# Designing an antibody Fv against HxsD

The target is HxsD, a His-Xaa-Ser system protein from Gammaproteobacteria; the sequence used may be just one domain of it. The site is mostly helical, with some neighboring loop and strand residues.

Target sequence: MTWPVTLQLDERAYSLSVAQRTAYSVADDFAVEVQSQEHRITLVVMPNSASVTAESLPSDHVRALILQQLNDFALRERVQQETAGIRETLILTAFAGCSR

Starting Fv: VH: EVKLLESGGGLVQPGGSQKLSCAASGFTFSDFFMSWVRQAPGKGLEWIGEIDPFTGDTNYTPSLKDKFIISRDNAKNTLYLQMSKVRSEDTALYYCARRWITILDYWGQGTTLTVSS VL: DIVMTQAAFSNPVTLGTSASISCRSSKSLLRSNGINYLYWYLQKPGQSPQLLIYQASNRASGVPDRFSSSGSGTDFTLRISRVEAEDVGVYYCAQNVDIQETFGGGTKLEIK

The two are predicted to dock like this:
């Protein structure tokens, strides 16, 4: 693999928020550009020239690391969304049960 | 150089409370998830939980959720572990660790909590 | 909770020979992105754990190439060629495929 590392993401699998969080989370080591067009998200990854860690990693290892982080944040987002919906339902049910 | 230094251990009576600290240096602390992991004498490693650097959200091993509170102070580059109602099985060496990507890549030397019998 | 299973001891090894350490998870650690969320750590006597392997097969920075790891899904093996005295310690496998991290019980490597 050579630079830049490019990941093309399906917006249905990864939200723009997840992609942006991923880019920010690795910014000490990688410069990540997030591009969003027509329900497609593209990450363009370059090593940060000041990072010793980035210089020591093969580009195919970096692709796998970015994918790992993307999936982790996507899981965290899904859990947050499910918990928020449960809270809203519980609040609405409690108010209804109070006999208005 | 990434450095993590835990402190605040010592002897605590059963039912007591304690707060451990982890001083971080050599990296931008406010950009990283941080974790606590403990190791009882002669036993293996047990993940306690983590704290998100951006949202402040915490995740815990489910069986430990009501015992521990993880917090951080980014201005002081310090991670905290508050524990309550300690029992003898909480006697352990407590490590802090930095999470890079999803990987615990640096660990401190640990601080020992001993719950008196 | 995902249970990680390791034998508590490896067979004692002679310096310069090879050792293998097995790890089994109760659930597949392979996500649809093709990545195994499996890590290996070494805890040398009197020291804190250090990362050896991430993503089941990639050596961490500074880890000698005599350490290698293989496996996918539920079964993983760490192999150490040409074992040296400094390799003595307890080897833990770990996973975080579903956010919560769990560790195996550790496998102690001993030199004959």
């Amino acid at each position: 693999m050579t630079w830049p590392v490019t990941l093309q993401l399906d917006e249905r699998a990864y939200s723009l928020s997840v992609a942006q969080r991923t880019a920010y989370s690795v910014a000490d080591d990688f410069a990540v550009e997030v591009q969003s067009q027509e329900h497609r998200i593209t990450l363009v990854v370059m090593p940060n020239s000041a990072s010793v860690t980035a210089e020591s990693l093969p580009s195919d290892h970096v692709r796998a690391l970015i994918l790992q982080q993307l999936n982790d944040f996507a899981l965290r987002e899904r859990v947050q969304q499910e918990t928020a919906g449960i809270r809203e339902t519980l609040i609405l049910t409690a108010f209804a049960g109070c006999s208005r | 150089e990434v450095k993590l230094l835990e402190s605040g251990g010592g002897l605590v009576q059963p039912g007591g409370s304690q707060k451990l600290s982890c001083a971080a240096s050599g990296f931008t602390f406010s950009d990283f998830f941080m974790s606590w992991v403990r190791q009882a004498p002669g036993k293996g490693l047990e993940w306690i939980g983590e704290i998100d650097p951006f949202t402040g959200d915490t995740n815990y091993t489910p069986s430990l959720k009501d015992k521990f509170i993880i917090s951080r102070d980014n201005a002081k580059n310090t991670l905290y572990l508050q524990m309550s109602k300690v029992r003898s099985e909480d006697t352990a060496l407590y490590y802090c660790a930095r999470r890079w990507i999803t990987i615990l890549d640096y660990w401190g030397q640990g601080t020992t909590l001993t719950v008196s019998s | 909770d995902i249970v990680m299973t390791q034998a508590a001891f490896s067979n004692p090894v002679t310096l310069g020979t090879s050792a293998s350490i097995s790890c089994r998870s109760s659930k597949s650690l392979l996500r649809s992105n093709g990545i195994n969320y499996l890590y290996w750590y070494l805890q040398k006597p009197g020291q804190s754990p250090q990362l050896l392997i991430y993503q089941a097969s990639n050596r961490a920075s500074g880890v000698p190439d005599r350490f290698s790891s293989s496996g996918s899904g539920t079964d993983f093996t760490l192999r150490i060629s040409r074992v040296e005295a400094e390799d003595v310690g307890v080897y833990y496998c770990a996973q975080n495929v579903d956010i919560q991290e769990t560790f195996g019980g550790g496998t102690k490597l001993e030199i004959k």

All structures and binding effects described here are computed, not measured. Binder residues are marked HC (heavy chain) or LC (light chain) and numbered sequentially along each chain; unmarked residues belong to the target. Each round modifies the incumbent, the best design so far.

## 1. HC F54L/LC N58F

HC F54, in CDR-H2, rests against R21, while LC N58, in CDR-L2, packs and hydrogen-bonds with H61. With both replaced, the modelled interaction gets stronger, and this variant becomes the incumbent.

The leucine still meets R21. The phenylalanine gives up the hydrogen bond but covers both H61 and A64, and HC I101 gains contact with Q68. Broader nonpolar packing may help, though neither change can be credited alone.

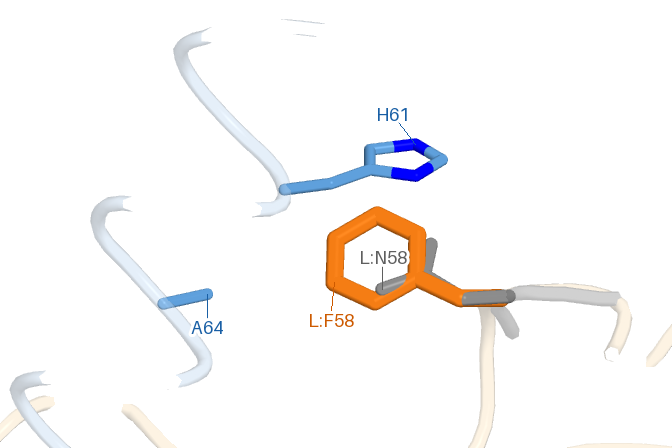
LC N58F beside H61 and A64, with the old side chain gray, the new one orange and target residues blue. These views use one predicted model apiece and draw its polar contacts as dashes; only those that persist from model to model count as bonds in the text.

## 2. HC F33D

HC F33, in CDR-H1, packs against F73 and R76. Aspartate here is predicted to destabilize the complex severely, and no reliable binding mode emerges. Although an acid could pair with R76, it probably cannot replace a ring's broad contact with these side chains.

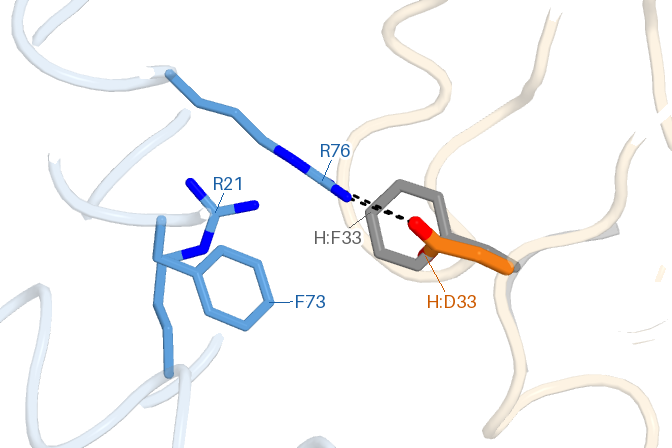
HC F33D with R21, F73 and R76.

## 3. HC D52W

HC D52, in CDR-H2, forms a salt bridge with R21. The tryptophan variant is expected to be a much weaker binder, and its placement on the target is uncertain. Losing the charge pair is a likely cause, perhaps compounded by bulk.

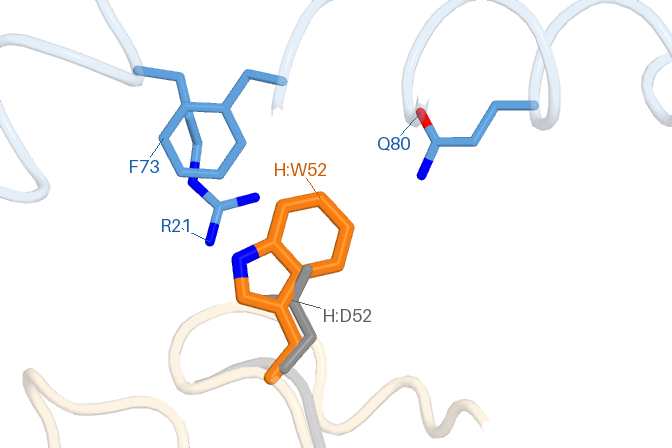
HC D52W laid onto the incumbent's pose, with R21, F73 and Q80.

## 4. HC D52L

The same partner of R21 now becomes leucine. Again the modelled interaction gets far weaker, with no dependable docked structure. Since leucine is much closer to aspartate in size, the missing carboxylate explains both results better than crowding does.

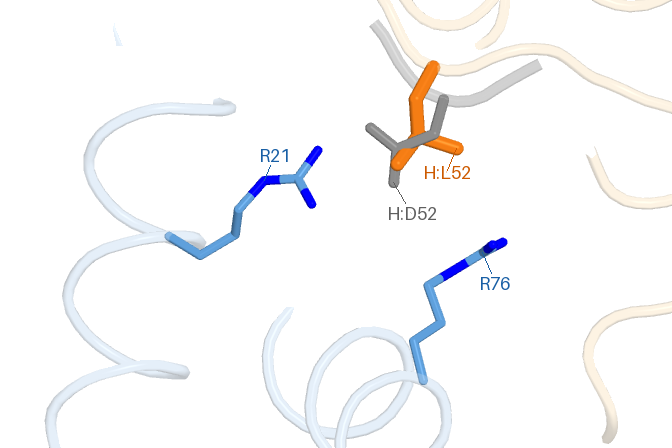
HC D52L laid onto the incumbent's pose, with R21 and R76.

## 5. HC D31F/T102S

HC D31, in CDR-H1, lies near the like-charged D28. HC T102, in CDR-H3, hydrogen-bonds to Q68 and packs against Q68 and D72. Together, the changes are predicted to destabilize the complex.

The phenylalanine packs on Y24, and the serine still touches Q68 but hydrogen-bonds to D72 instead. Despite new contacts with S25 and Q80, HC R99 loses its salt bridge to D72, and HC W100 loses its D29 hydrogen bond and L65 packing. This disturbance of CDR-H3 may be the cost, and either change could cause it.

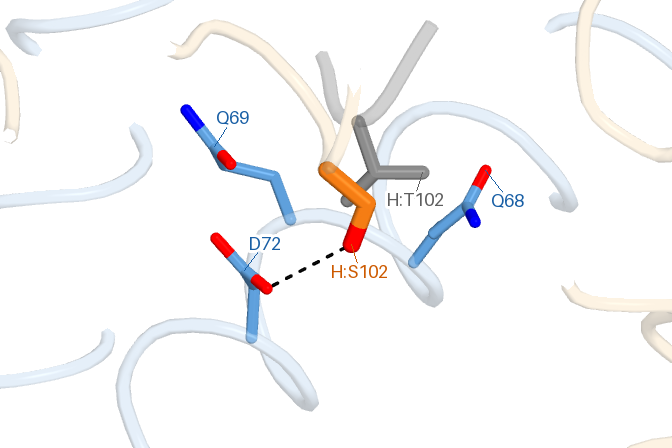
HC T102S with Q68, Q69 and D72.

## 6. LC Y54V

LC Y54 is a framework residue lying against L65. Valine is expected to give a far weaker binder, and the complex cannot be modelled with confidence. A short, branched side chain probably cannot supply the tyrosine's reach or polar tip.

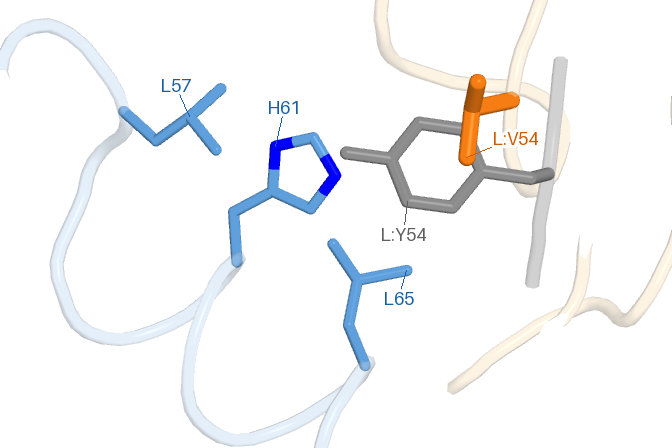
LC Y54V with L57, H61 and L65.

## 7. HC L54W

HC L54 touches R21. With tryptophan in its place, the modelled interaction is essentially unchanged, so leucine stays. The larger ring packs on Y24 and S25 instead, and HC I101 trades Q68 for V26. The position appears to accept different hydrophobic shapes without rewarding size.

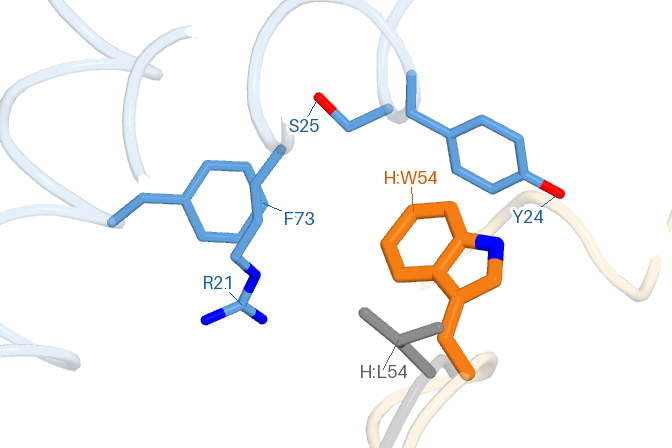
HC L54W with R21, Y24, S25 and F73.

## 8. LC R31S

LC R31, in CDR-L1, only grazes N71 and L75. Serine is predicted to leave stability about the same and is not kept. It just brushes N71, while LC N33 switches from packing to hydrogen bonding with that residue. The arginine seems to contribute little.

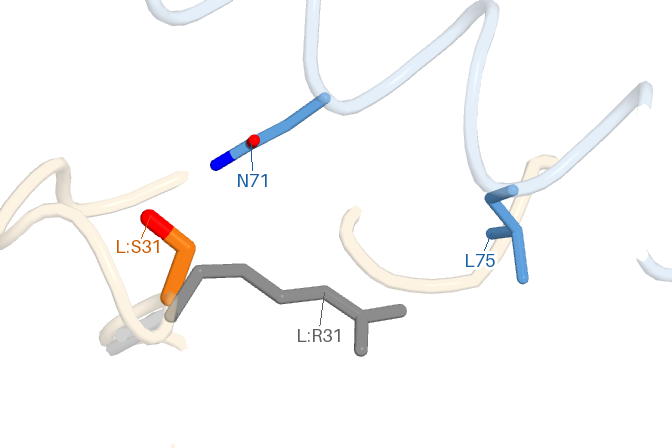
LC R31S with N71 and L75.

## 9. HC E50Q

HC E50, in CDR-H2, makes a salt bridge with R76. Changing it to glutamine makes the modelled interaction much weaker and leaves the binding geometry unresolved. Glutamine has nearly the same shape and can still hydrogen-bond, which points to the negative charge as the requirement.

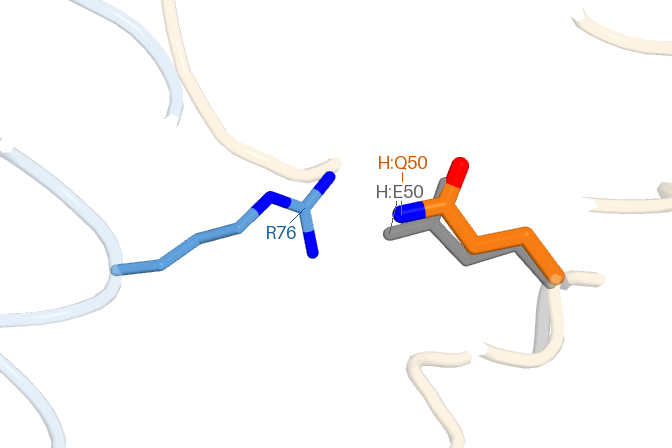
HC E50Q laid onto the incumbent's pose, with R76.

## 10. LC Y54F

This change removes only the hydroxyl from the tyrosine that packs on L65. It is predicted to destabilize the complex greatly.

The ring still meets L65, and HC I101 merely shifts from Q68 to V26, so the contacts do not explain the drop. Valine and phenylalanine both lack the hydroxyl, suggesting that it matters, though it has no identified partner on the target.

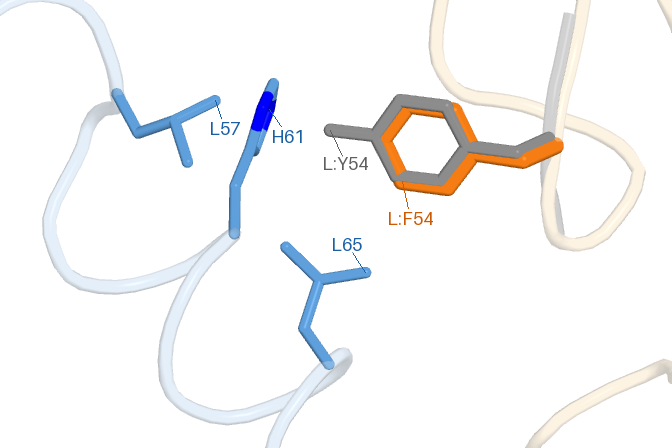
LC Y54F with L57, H61 and L65.

## 11. HC D31S

HC D31, still close to the acidic D28, becomes serine. The result is expected to be a stronger binder and takes over as the incumbent.

The serine itself hardly reaches S25, but HC T28 now hydrogen-bonds to D28, including through a backbone contact. Relieving charge repulsion probably lets the loop settle there. Phenylalanine also removed the charge in round 5, but its bulk or the accompanying change may have masked any benefit.

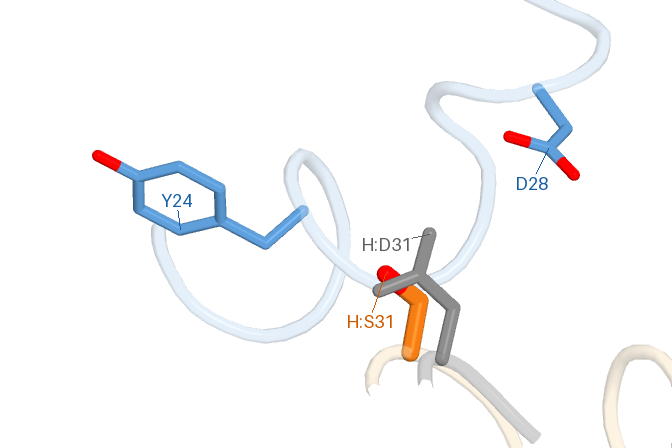
HC D31S with Y24 and D28.

## 12. LC Y37R

LC Y37, in CDR-L1, packs on Q68 and hydrogen-bonds to its backbone. Arginine makes little difference to the modelled interaction, and the incumbent stands.

The new side chain packs and hydrogen-bonds with Q68 and forms a salt bridge to D72, as does LC R31. Meanwhile HC T102 loses its Q68 hydrogen bond and D72 packing, so gains and losses plausibly cancel.

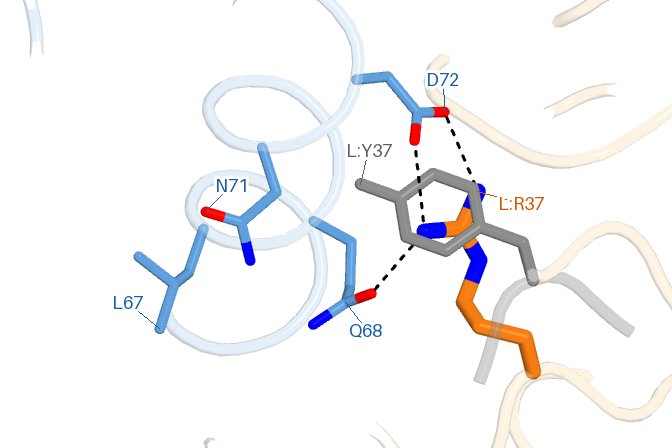
LC Y37R with L67, Q68, N71 and D72.

## 13. HC F33S

The ring lying against F73 and R76 is replaced by serine. A much weaker binder is expected, with no trustworthy arrangement of the complex. Both a neutral and an acidic small residue fare badly here, implicating the lost aromatic packing.

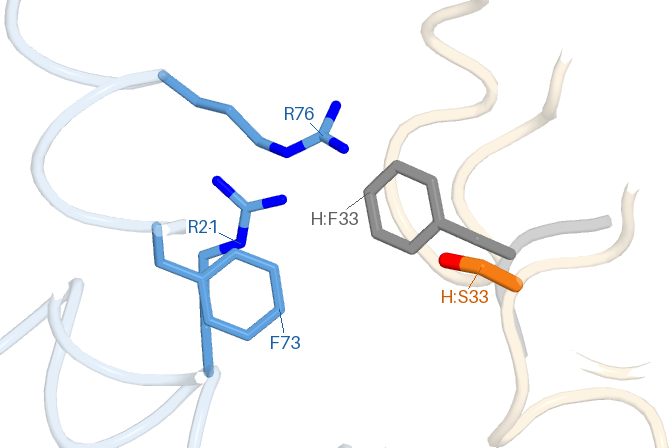
HC F33S with R21, F73 and R76.

## 14. LC Y37F

Phenylalanine removes the hydroxyl that LC Y37 offers to the Q68 backbone. Predicted stability holds roughly steady, and tyrosine is retained. The ring still packs on Q68, although LC N33 loses contacts with L67 and N71. All three residues tried here pack on Q68, so that contact may matter more than the hydrogen bond.

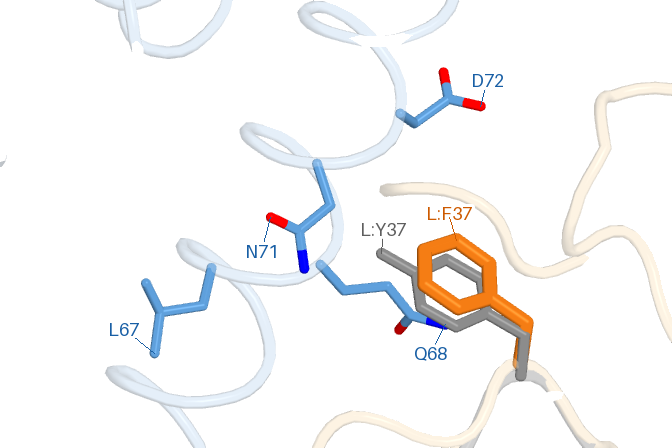
LC Y37F with L67, Q68, N71 and D72.

## 15. LC R31D

This change reverses the charge of LC R31, which sits loosely by N71 and L75. The modelled interaction gets stronger, giving a new incumbent.

The aspartate and neighboring LC S32 both hydrogen-bond to N71. LC N33 exchanges its bond to the L67 backbone for one to Y14 and packs on L67, while HC W100 and HC I101 lose contact with L57 and Q68, respectively. Since serine made no difference, the gain likely comes from these new polar contacts rather than from removing arginine.

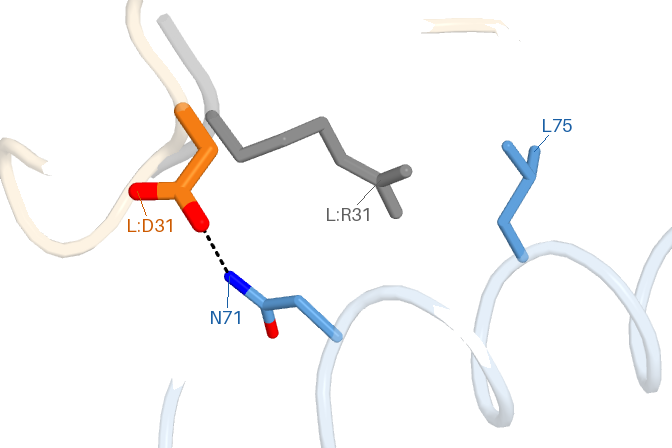
LC R31D with N71 and L75.

## 16. HC D52R/R99L

HC D52 pairs with R21, and HC R99, in CDR-H3, pairs with D72 while lying near the like-charged R76. The double change is predicted to be strongly destabilizing, and no convincing complex is obtained.

Arginine would be expected to repel R21, and leucine cannot form the bridge to D72. Replacing HC D52 was already very costly alone, so this round says little about HC R99.

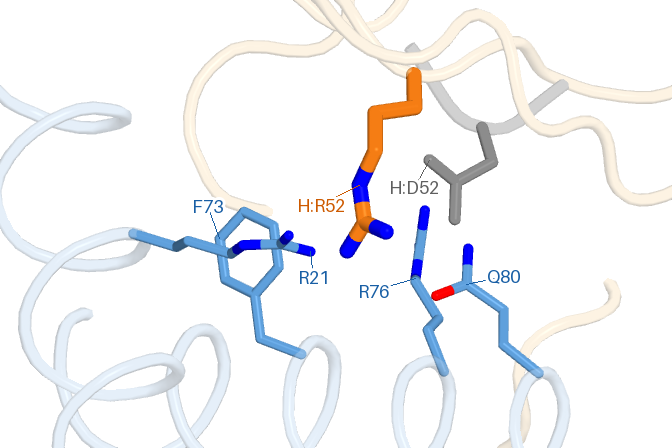
HC D52R with R21, F73, R76 and Q80.

## The resulting design

The best design carries HC D31S/F54L and LC R31D/N58F. It is expected to be a much stronger binder than the starting Fv, and its interface is modelled with confidence.

Final Fv: VH: EVKLLESGGGLVQPGGSQKLSCAASGFTFSSFFMSWVRQAPGKGLEWIGEIDPLTGDTNYTPSLKDKFIISRDNAKNTLYLQMSKVRSEDTALYYCARRWITILDYWGQGTTLTVSS VL: DIVMTQAAFSNPVTLGTSASISCRSSKSLLDSNGINYLYWYLQKPGQSPQLLIYQASFRASGVPDRFSSSGSGTDFTLRISRVEAEDVGVYYCAQNVDIQETFGGGTKLEIK

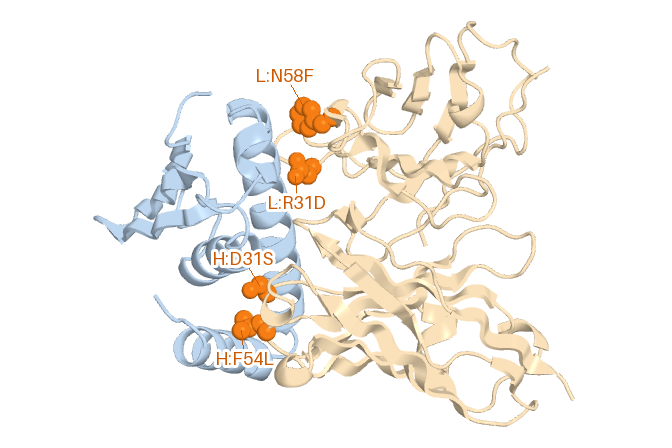
The final complex, with the target pale blue, the binder pale orange and the changed side chains as orange spheres.

## What HxsD wants from a binder

The predictions favor acids at HC 50 and HC 52, facing R76 and R21, a phenylalanine at HC 33 against F73 and R76, and a tyrosine at LC 54 beside L65. Every replacement tried at these positions is heavily penalized, even conservative ones.

Around them, the models favor a small neutral residue at HC 31 near D28 and an aspartate at LC 31 to hydrogen-bond with N71. Phenylalanine at LC 58, over H61 and A64, is favored in combination with leucine at HC 54. There is latitude at HC 54, which also takes tryptophan, and at LC 37, where varied large side chains pack on Q68.

HC R99 through HC T102 engage D29, L65, Q68 and D72, and although untested singly, they seem worth preserving. The predictions argue against placing an acid beside D28, removing the charge partners of R21 and R76, or accepting new contacts at the expense of this CDR-H3 network.